# Changing a nanobody against an iron-sulfur cluster assembly protein

The target is an iron-sulfur cluster assembly protein from Bacteroidota: MIQPVELTPKALEEVRHIMAHKNIPEGYGLRIGVKGGGCGGVSYMLGFDKPKEGDLQYQLEGVPVLVEKRHTMYLLGLQVDFHESADARGFMFVNPAAAAEKAGE

The starting nanobody, numbered sequentially along its chain, is: QVKLEESGGGLVQAGGSLRLSCAASGSISDLDTMGWFRQAPGKEREFVADIDLDSDLTYYADSVKGRFTIYRDNYKNTVYLQMNSLKPEDTAVYYCNAEIYAILFEYWGQGTQVTVSS

Structure prediction before any mutation:
């Protein structure tokens, strides 16, 4: 029911590409999590893993997503995007609410 | 955001040496590796060497082993590529690369030209 993290269409497309071409085992999903970052925030992480006890599991347009229930408070409302440019390529975590507040000035 | 700036490229005669530098700035604490790729005209970009920023373990492409050495300073924000015994086939644009494994993110510099004349 609750889906703490959303993925943009670009991020979903890249996840599907990886799952199709990088030998990700059947039954694995995209794990999204956090790691303590000390004062000022947490570090986000993603990878591919099989479901474990204590996971919140949901689907985003056919992509299985796994989040440890203990991490959901830190992830709520975040969006995973995929950046691709001449000087950088990869997934990034975006807080749409914080971005909207800055855009209002 | 991480910015990578390469320097040290140039023109050198075969058998000569050059040292490339790559300075990383910005939010660099999460970087896992820094290294070098190169791209010759008409070819795909290829791996040259990298260094793990926690362990200092290094890895080299077979074509450069014994001739190139990658290392970094004690502050871990600048990586060097010492290129000895240069050959014309080493001619390429050399790109600095940095990776963050946790989010599958990579950064690239703008490249520095190395030209080895016979």
């Amino acid at each position: 029911m609750i889906q703490p993290v959303e993925l943009t269409p670009k991020a979903l497309e890249e996840v599907r590409h990886i799952m199709a071409h990088k030998n990700i085992p059947e039954g694995y999903g995209l794990r999204i999590g956090v790691k303590g970052g000390g004062c000022g925030g947490v570090s986000y992480m993603l990878g591919f893993d099989k479901p474990k006890e204590g996971d919140l599991q949901y689907q985003l347009e056919g992509v299985p997503v796994l989040v440890e229930k203990r991490h959901t408070m830190y992830l709520l409302g975040l969006q995973v995007d995929f950046h691709e440019s001449a000087d950088a390529r990869g997934f990034m975590f975006v807080n749409p609410a914080a971005a909207a507040e800055k855009a209002g000035e | 955001q991480v910015k990578l700036e390469e320097s040290g490229g140039g023109l050198v005669q075969a058998g000569g040496s050059l040292r490339l530098s790559c300075a990383a700035s910005g939010s660099i604490s999460d970087l896992d590796t820094m290294g070098w790729f190169r791209q010759a005209p008409g070819k795909e970009r290829e791996f040259v060497a990298d260094i793990d920023l926690d362990s200092d373990l290094t890895y080299y492409a077979d074509s450069v082993k014994g001739r190139f050495t990658i290392y970094r300073d004690n502050y871990k924000n600048t990586v060097y590529l010492q290129m000895n015994s240069l050959k014309p086939e080493d001619t390429a644009v050399y790109y600095c690369n940095a990776e963050i494994y946790a989010i599958l993110f990579e950064y690239w510099g703008q490249g520095t030209q190395v030209t080895v004349s016979s």

All structures and outcomes here are computed predictions, and none has been confirmed by experiment.

Mutant 1. What does Leu104Phe do to the starting design, our first template? Leu104 sits in the binder's CDR3 loop and rests against the target's Leu46 and Phe91. Result: predicted binding is stronger, and this mutant becomes the template. Phenylalanine keeps both neighbors and also reaches the target's Phe48, so the larger ring probably fills this hydrophobic patch more completely.

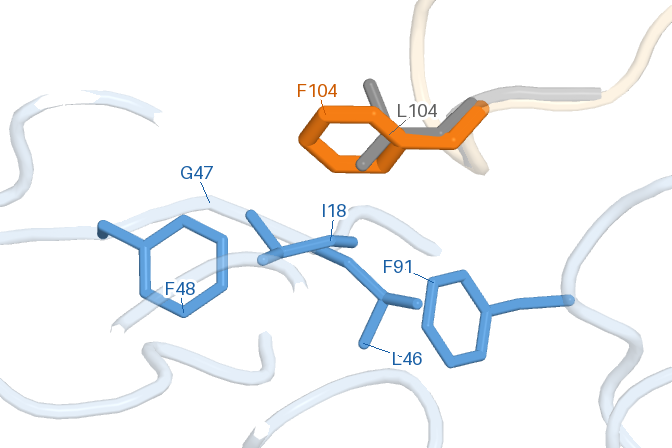
Leu104Phe, with the old side chain in gray, the new one in orange, and target residues including Leu46, Phe48 and Phe91 in blue. Dashes in these pictures mark polar contacts in a single prediction; some don't hold up in repeat predictions, and the text doesn't count them.

Mutant 2. Further along CDR3, Tyr107 leans on the target's Ala88. What happens when Tyr107Gly removes its side chain? Result: the mutant ranks worse. Glycine only grazes the target's Asp87 and Ala88, and the binder's Phe105 loses contact with target residues His83, Arg89 and Phe91. A new hydrogen bond from binder Asp30 to target Ser43 does not compensate. The tyrosine may help hold the neighboring loop residues in place.

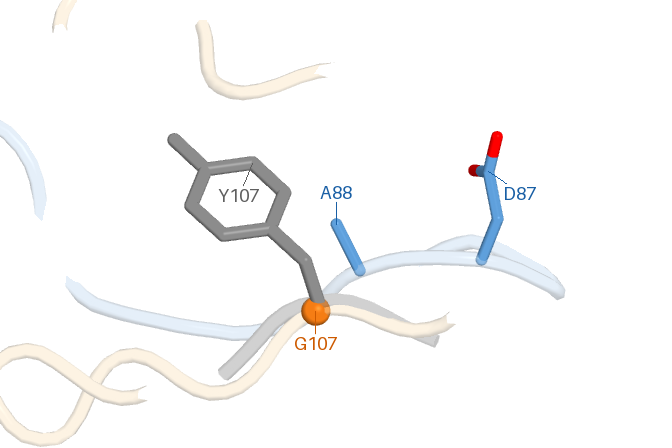
Tyr107Gly beside the target's Asp87 and Ala88.

Mutant 3. How does Phe104His, a switch to a smaller, polar ring, fare where the template touches the target's Leu46, Phe48 and Phe91? Result: predicted binding is far weaker, so Phe104 stays. No reliable binding arrangement emerges, which leaves no new contacts to inspect. A likely cause is the cost of burying histidine's nitrogens among oily side chains.

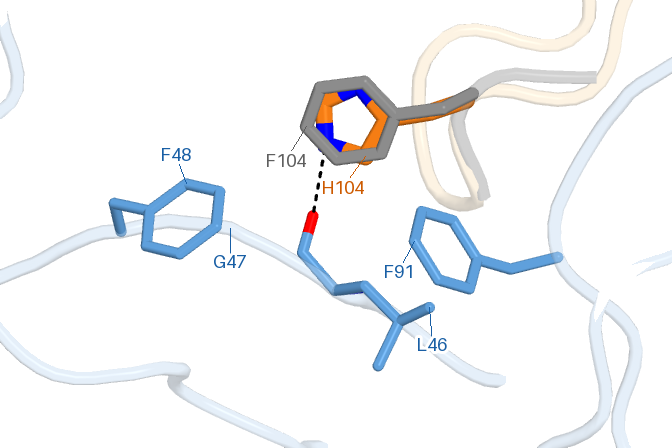
Phe104His with target residues Leu46, Phe48 and Phe91.

Mutant 4. Ile103 in CDR3 makes a backbone hydrogen bond with the target's Phe91 and lies against its Phe93. What is the effect of Ile103Thr? Result: the replacement is predicted to be helpful and joins Phe104 in the template. Threonine keeps both interactions and adds packing against Phe91. Nearby, binder Phe104 reaches target Ile18, while binder Phe105 leaves target Ala88. The smaller side chain may let the loop settle into a better overall fit.

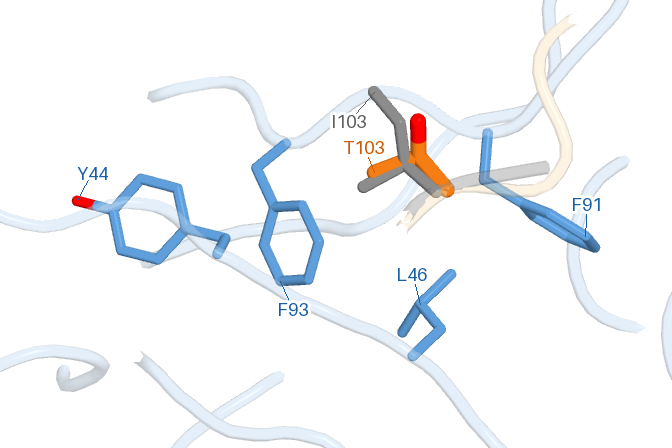
Ile103Thr near the target's Tyr44, Leu46, Phe91 and Phe93.

Mutant 5. The CDR3 residue Phe105 covers the target's His83, Arg89, Gly90, Phe91 and Met92. What if Phe105Asp puts a negative charge there? Result: this design ranks far worse than the template and cannot be placed on the target with confidence. Despite the nearby arginine, a short carboxylate probably gives up too much surface and is costly to pull out of water.

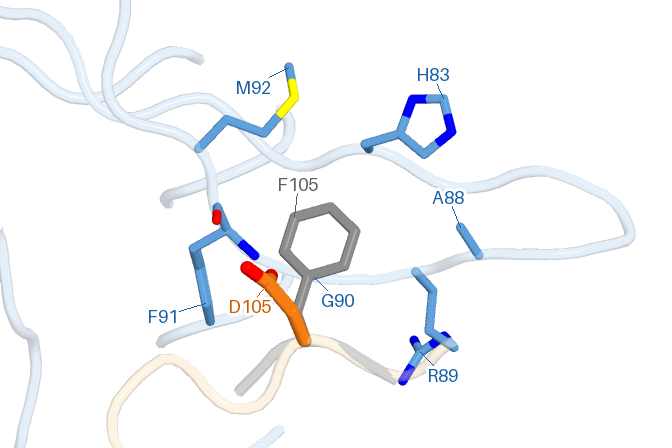
Phe105Asp laid onto the template's pose, with target residues His83, Arg89, Gly90, Phe91 and Met92.

Mutant 6. What about Phe105His, which keeps a ring where phenylalanine meets the target's His83 and the stretch from Arg89 to Met92? Result: predicted binding is weaker. Histidine rests only on the target's Gly90, and the binder's Thr103 loses its packing against target Phe91 and Phe93. This smaller, more polar ring seems to cover less of the surface without supplying anything in return.

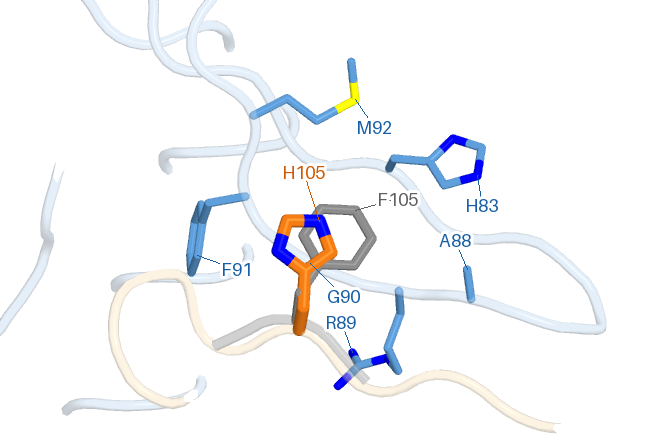
Phe105His alongside the target's His83 and Ala88 through Met92.

Mutant 7. The template's Thr103 touches the target's Phe91 and Phe93 and shares a backbone hydrogen bond with the former. How does Thr103Lys compare? Result: it ranks worse. The backbone bond survives, but lysine packs against neither phenylalanine, although binder Phe105 regains target Ala88. A long, charged side chain is probably a poor match for these aromatic neighbors.

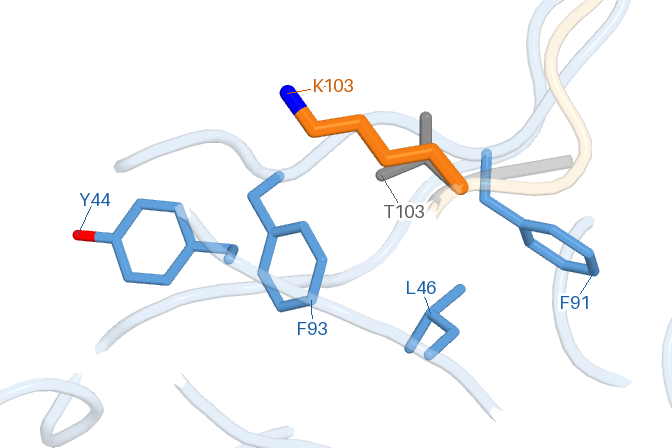
Thr103Lys with target residues Tyr44, Leu46, Phe91 and Phe93.

Mutant 8. What does Thr103Pro do at the same spot, where threonine pairs with the backbone of target Phe91 and contacts both it and Phe93? Result: the replacement is predicted to be very harmful, and no dependable model of the complex is found. Proline has no amide hydrogen to donate and restricts the shape of the chain, either of which could disrupt the backbone pairing.

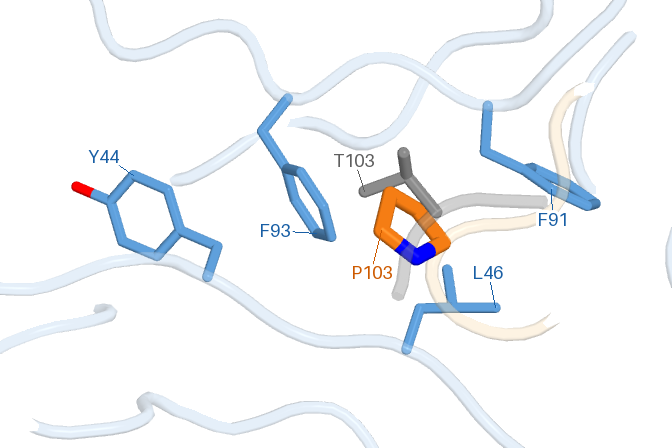
Thr103Pro next to the target's Tyr44, Leu46, Phe91 and Phe93.

Mutant 9. Phe105Asn trades the binder ring that spans target His83 and Arg89 through Met92 for a small, neutral amide. Where does it rank? Result: about level with the template, which keeps Phe105. Asparagine packs only against the target's Gly90, and binder Thr103 stops packing against target Phe91. However, Asn105 gains a hydrogen bond to the Phe91 backbone. That bond, absent with histidine, may offset the lost surface.

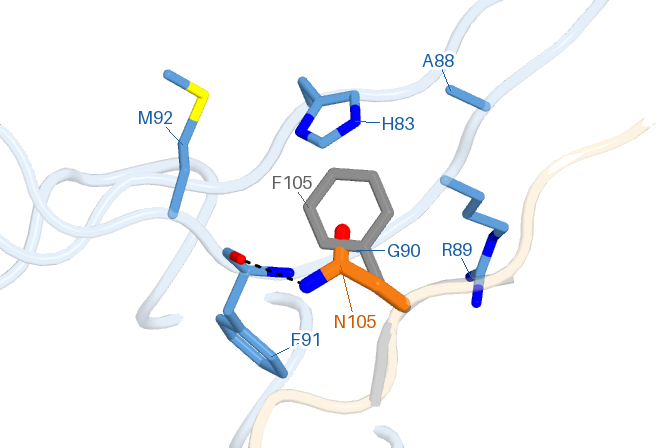
Phe105Asn among target residues including His83, Gly90 and Phe91.

Mutant 10. Ala102 in CDR3 touches the target's Met45 and forms a backbone hydrogen bond with its Leu46. What comes of enlarging it with Ala102Tyr? Result: predicted binding is much weaker, and the nanobody's position becomes uncertain. With the two backbones so close together, there may be room for a methyl group but not for a tyrosine ring.

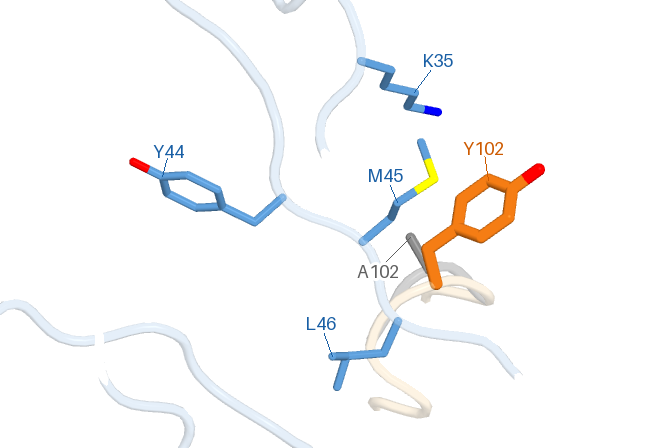
Ala102Tyr with the target's Lys35, Tyr44, Met45 and Leu46.

Mutant 11. How does the binder respond to Tyr107Asn, which replaces the ring lying on target Ala88 with a short amide? Result: the mutant ranks far worse and yields no trustworthy pose. Losing the ring probably contributes, but the contacts do not explain why asparagine is a bigger setback than glycine.

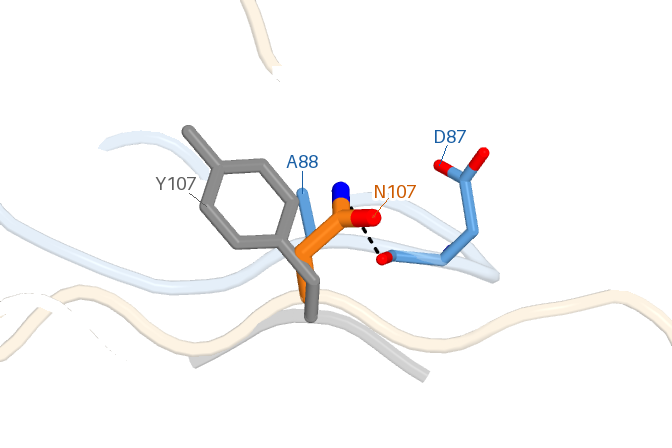
Tyr107Asn near target residues Asp87 and Ala88.

Mutant 12. What if Ala102Gly trims the methyl group from the binder residue that contacts target Met45 and pairs with target Leu46? Result: the replacement is predicted to be harmful, so Ala102 remains. Glycine preserves the backbone bond but loses the Met45 contact, and it may also loosen the loop. Taken with the tyrosine mutant, this suggests a site suited to a small side chain.

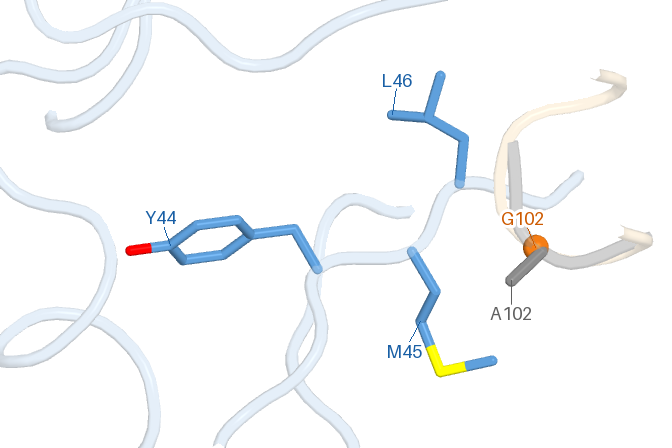
Ala102Gly beside the target's Tyr44, Met45 and Leu46.

Mutant 13. Phe105Trp puts a larger ring system where the template meets the target's His83 and Arg89 through Met92. What follows? Result: the mutant ranks better and becomes the template, carrying Thr103 and Phe104 with it. Tryptophan retains all those contacts, adds target Ala88 and hydrogen bonds to the backbone of target Phe91, though binder Thr103 no longer packs against that residue. It appears to combine phenylalanine's broad coverage with the kind of polar contact that asparagine makes.

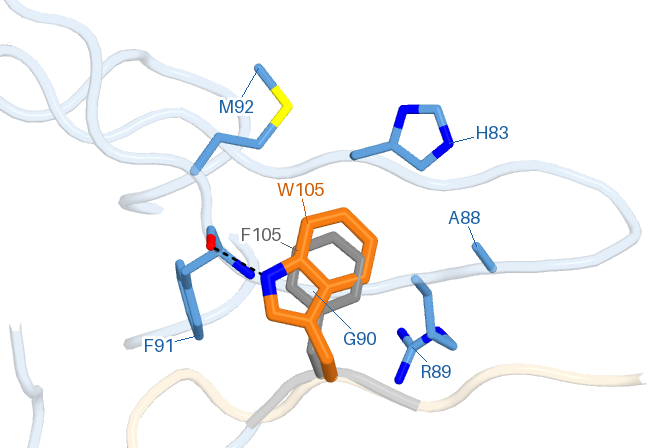
Phe105Trp with the target's His83 and Ala88 through Met92.

Mutant 14. The binder's Phe104 now sits among target Ile18, Leu46, Phe48 and Phe91. How does Phe104Val, smaller but still hydrophobic, perform? Result: predicted binding is far weaker, with no convincing placement on the target. Being nonpolar is apparently insufficient here, and valine is probably too short to reach across the patch.

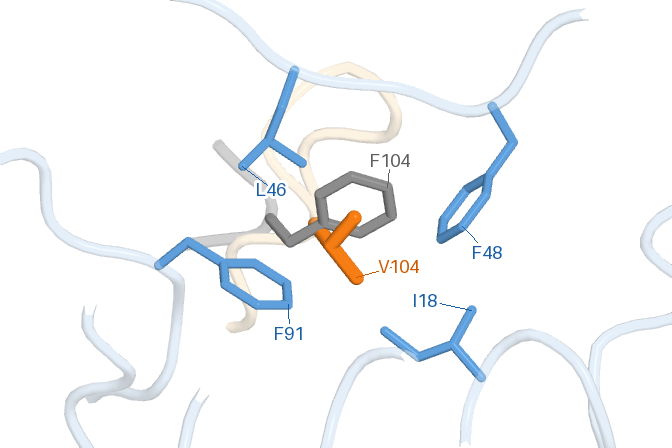
Phe104Val among target residues Ile18, Leu46, Phe48 and Phe91.

Mutant 15. The binder's Tyr107 rests on target Ala88, next to the acidic Asp87. What does a positive charge do there, in Tyr107Arg? Result: this mutant ranks far worse. The modelled complex is too uncertain to show whether a salt bridge forms. A flexible, charged side chain may be unable to give the loop the support that an aromatic ring does.

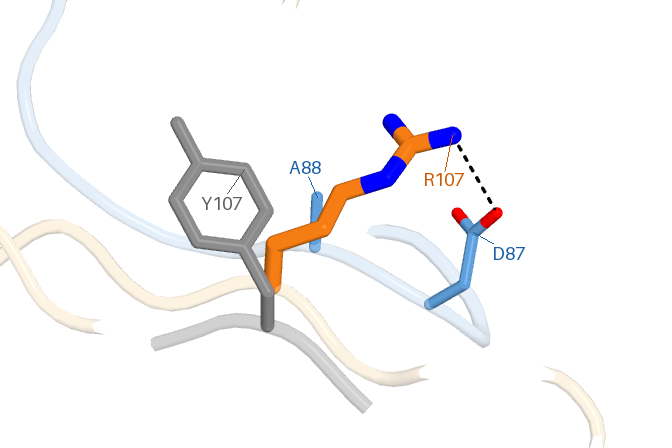
Tyr107Arg alongside the target's Asp87 and Ala88.

Mutant 16. Phe104Leu restores the binder's original residue where phenylalanine touches target Ile18, Leu46, Phe48 and Phe91. How does leucine do now that both adjacent positions have changed? Result: predicted binding is weaker. Leucine keeps Leu46 and Phe91 but misses Ile18 and Phe48, supporting the idea that reach still matters in this template.

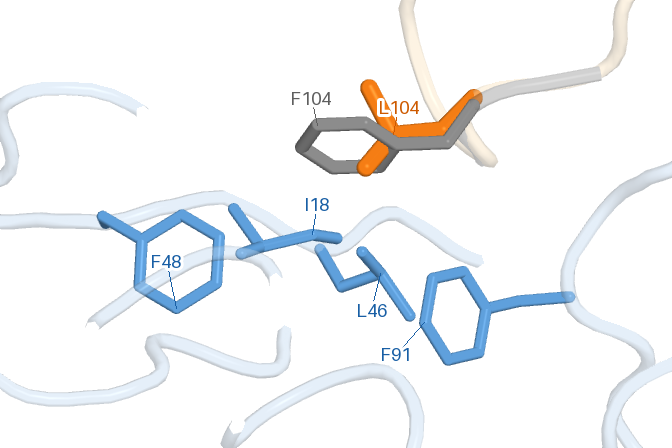
Phe104Leu with the target's Ile18, Leu46, Phe48 and Phe91.

Mutant 17. What happens when Phe104Tyr adds a hydroxyl to the binder ring that contacts target Ile18, Leu46, Phe48 and Phe91? Result: the replacement is predicted to be harmless but brings no gain, so the template keeps phenylalanine. Tyrosine holds on to all those neighbors except Phe48. Its six-membered ring probably supplies enough of the same hydrophobic bulk.

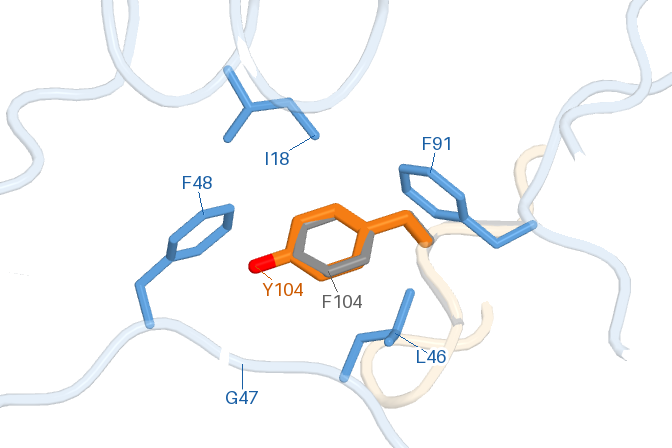
Phe104Tyr near target residues Ile18, Leu46, Phe48 and Phe91.

Mutant 18. And what happens when Tyr107Phe removes the hydroxyl from the binder ring that lies on target Ala88? Result: predicted binding is about the same, and Tyr107 is retained. Phenylalanine makes the same contact, which suggests that the ring does the work and the hydroxyl adds little.

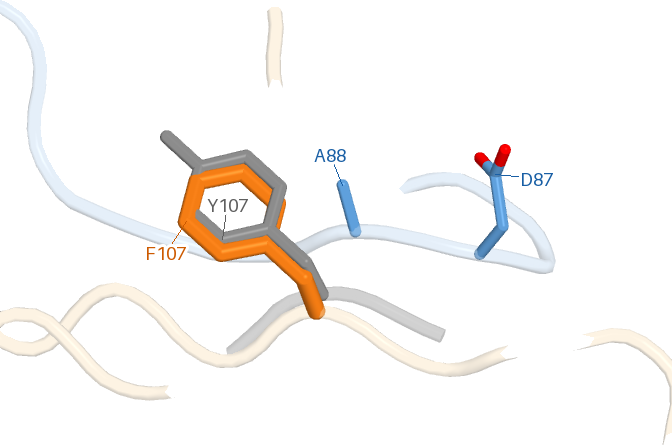
Tyr107Phe next to the target's Asp87 and Ala88.

The best design overall is mutant 13, Ile103Thr + Leu104Phe + Phe105Trp. It ranks far better than the starting nanobody, although confidence in its predicted interface is only moderate.

Its sequence is: QVKLEESGGGLVQAGGSLRLSCAASGSISDLDTMGWFRQAPGKEREFVADIDLDSDLTYYADSVKGRFTIYRDNYKNTVYLQMNSLKPEDTAVYYCNAEIYATFWEYWGQGTQVTVSS

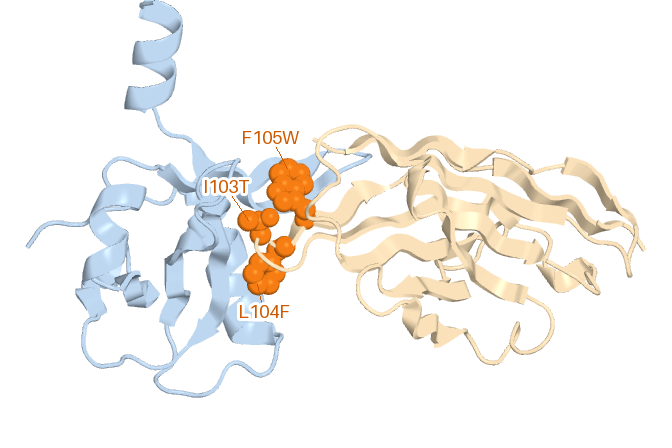
The whole final complex, with the target in pale blue, the binder in pale orange and the side chains that differ from the start as orange spheres.

So what does this target want from a binder? The predictions favor a chain that pairs with it backbone to backbone. Binder residues Ala102, Thr103 and Glu106 in CDR3, and Trp108 in the framework, hydrogen bond to the target's Leu46, Phe91, Arg89 and Asp87, respectively. In the final model, framework Lys3 also forms a salt bridge with target Asp87.

Along that stretch, the predictions favor aromatic side chains at binder positions 104, 105 and 107. Phenylalanine or tyrosine suits 104, facing the hydrophobic patch around target Leu46 and Phe91. Tryptophan does best at 105, where it offers both broad packing and a hydrogen bond, and either tyrosine or phenylalanine serves at 107, over target Ala88. Smaller residues are preferred just before them, with alanine at 102 and threonine at 103.

The same predictions argue against glycine or a bulky ring at 102, proline or lysine at 103, smaller side chains at 104, aspartate or histidine at 105, and giving up the aromatic ring at 107.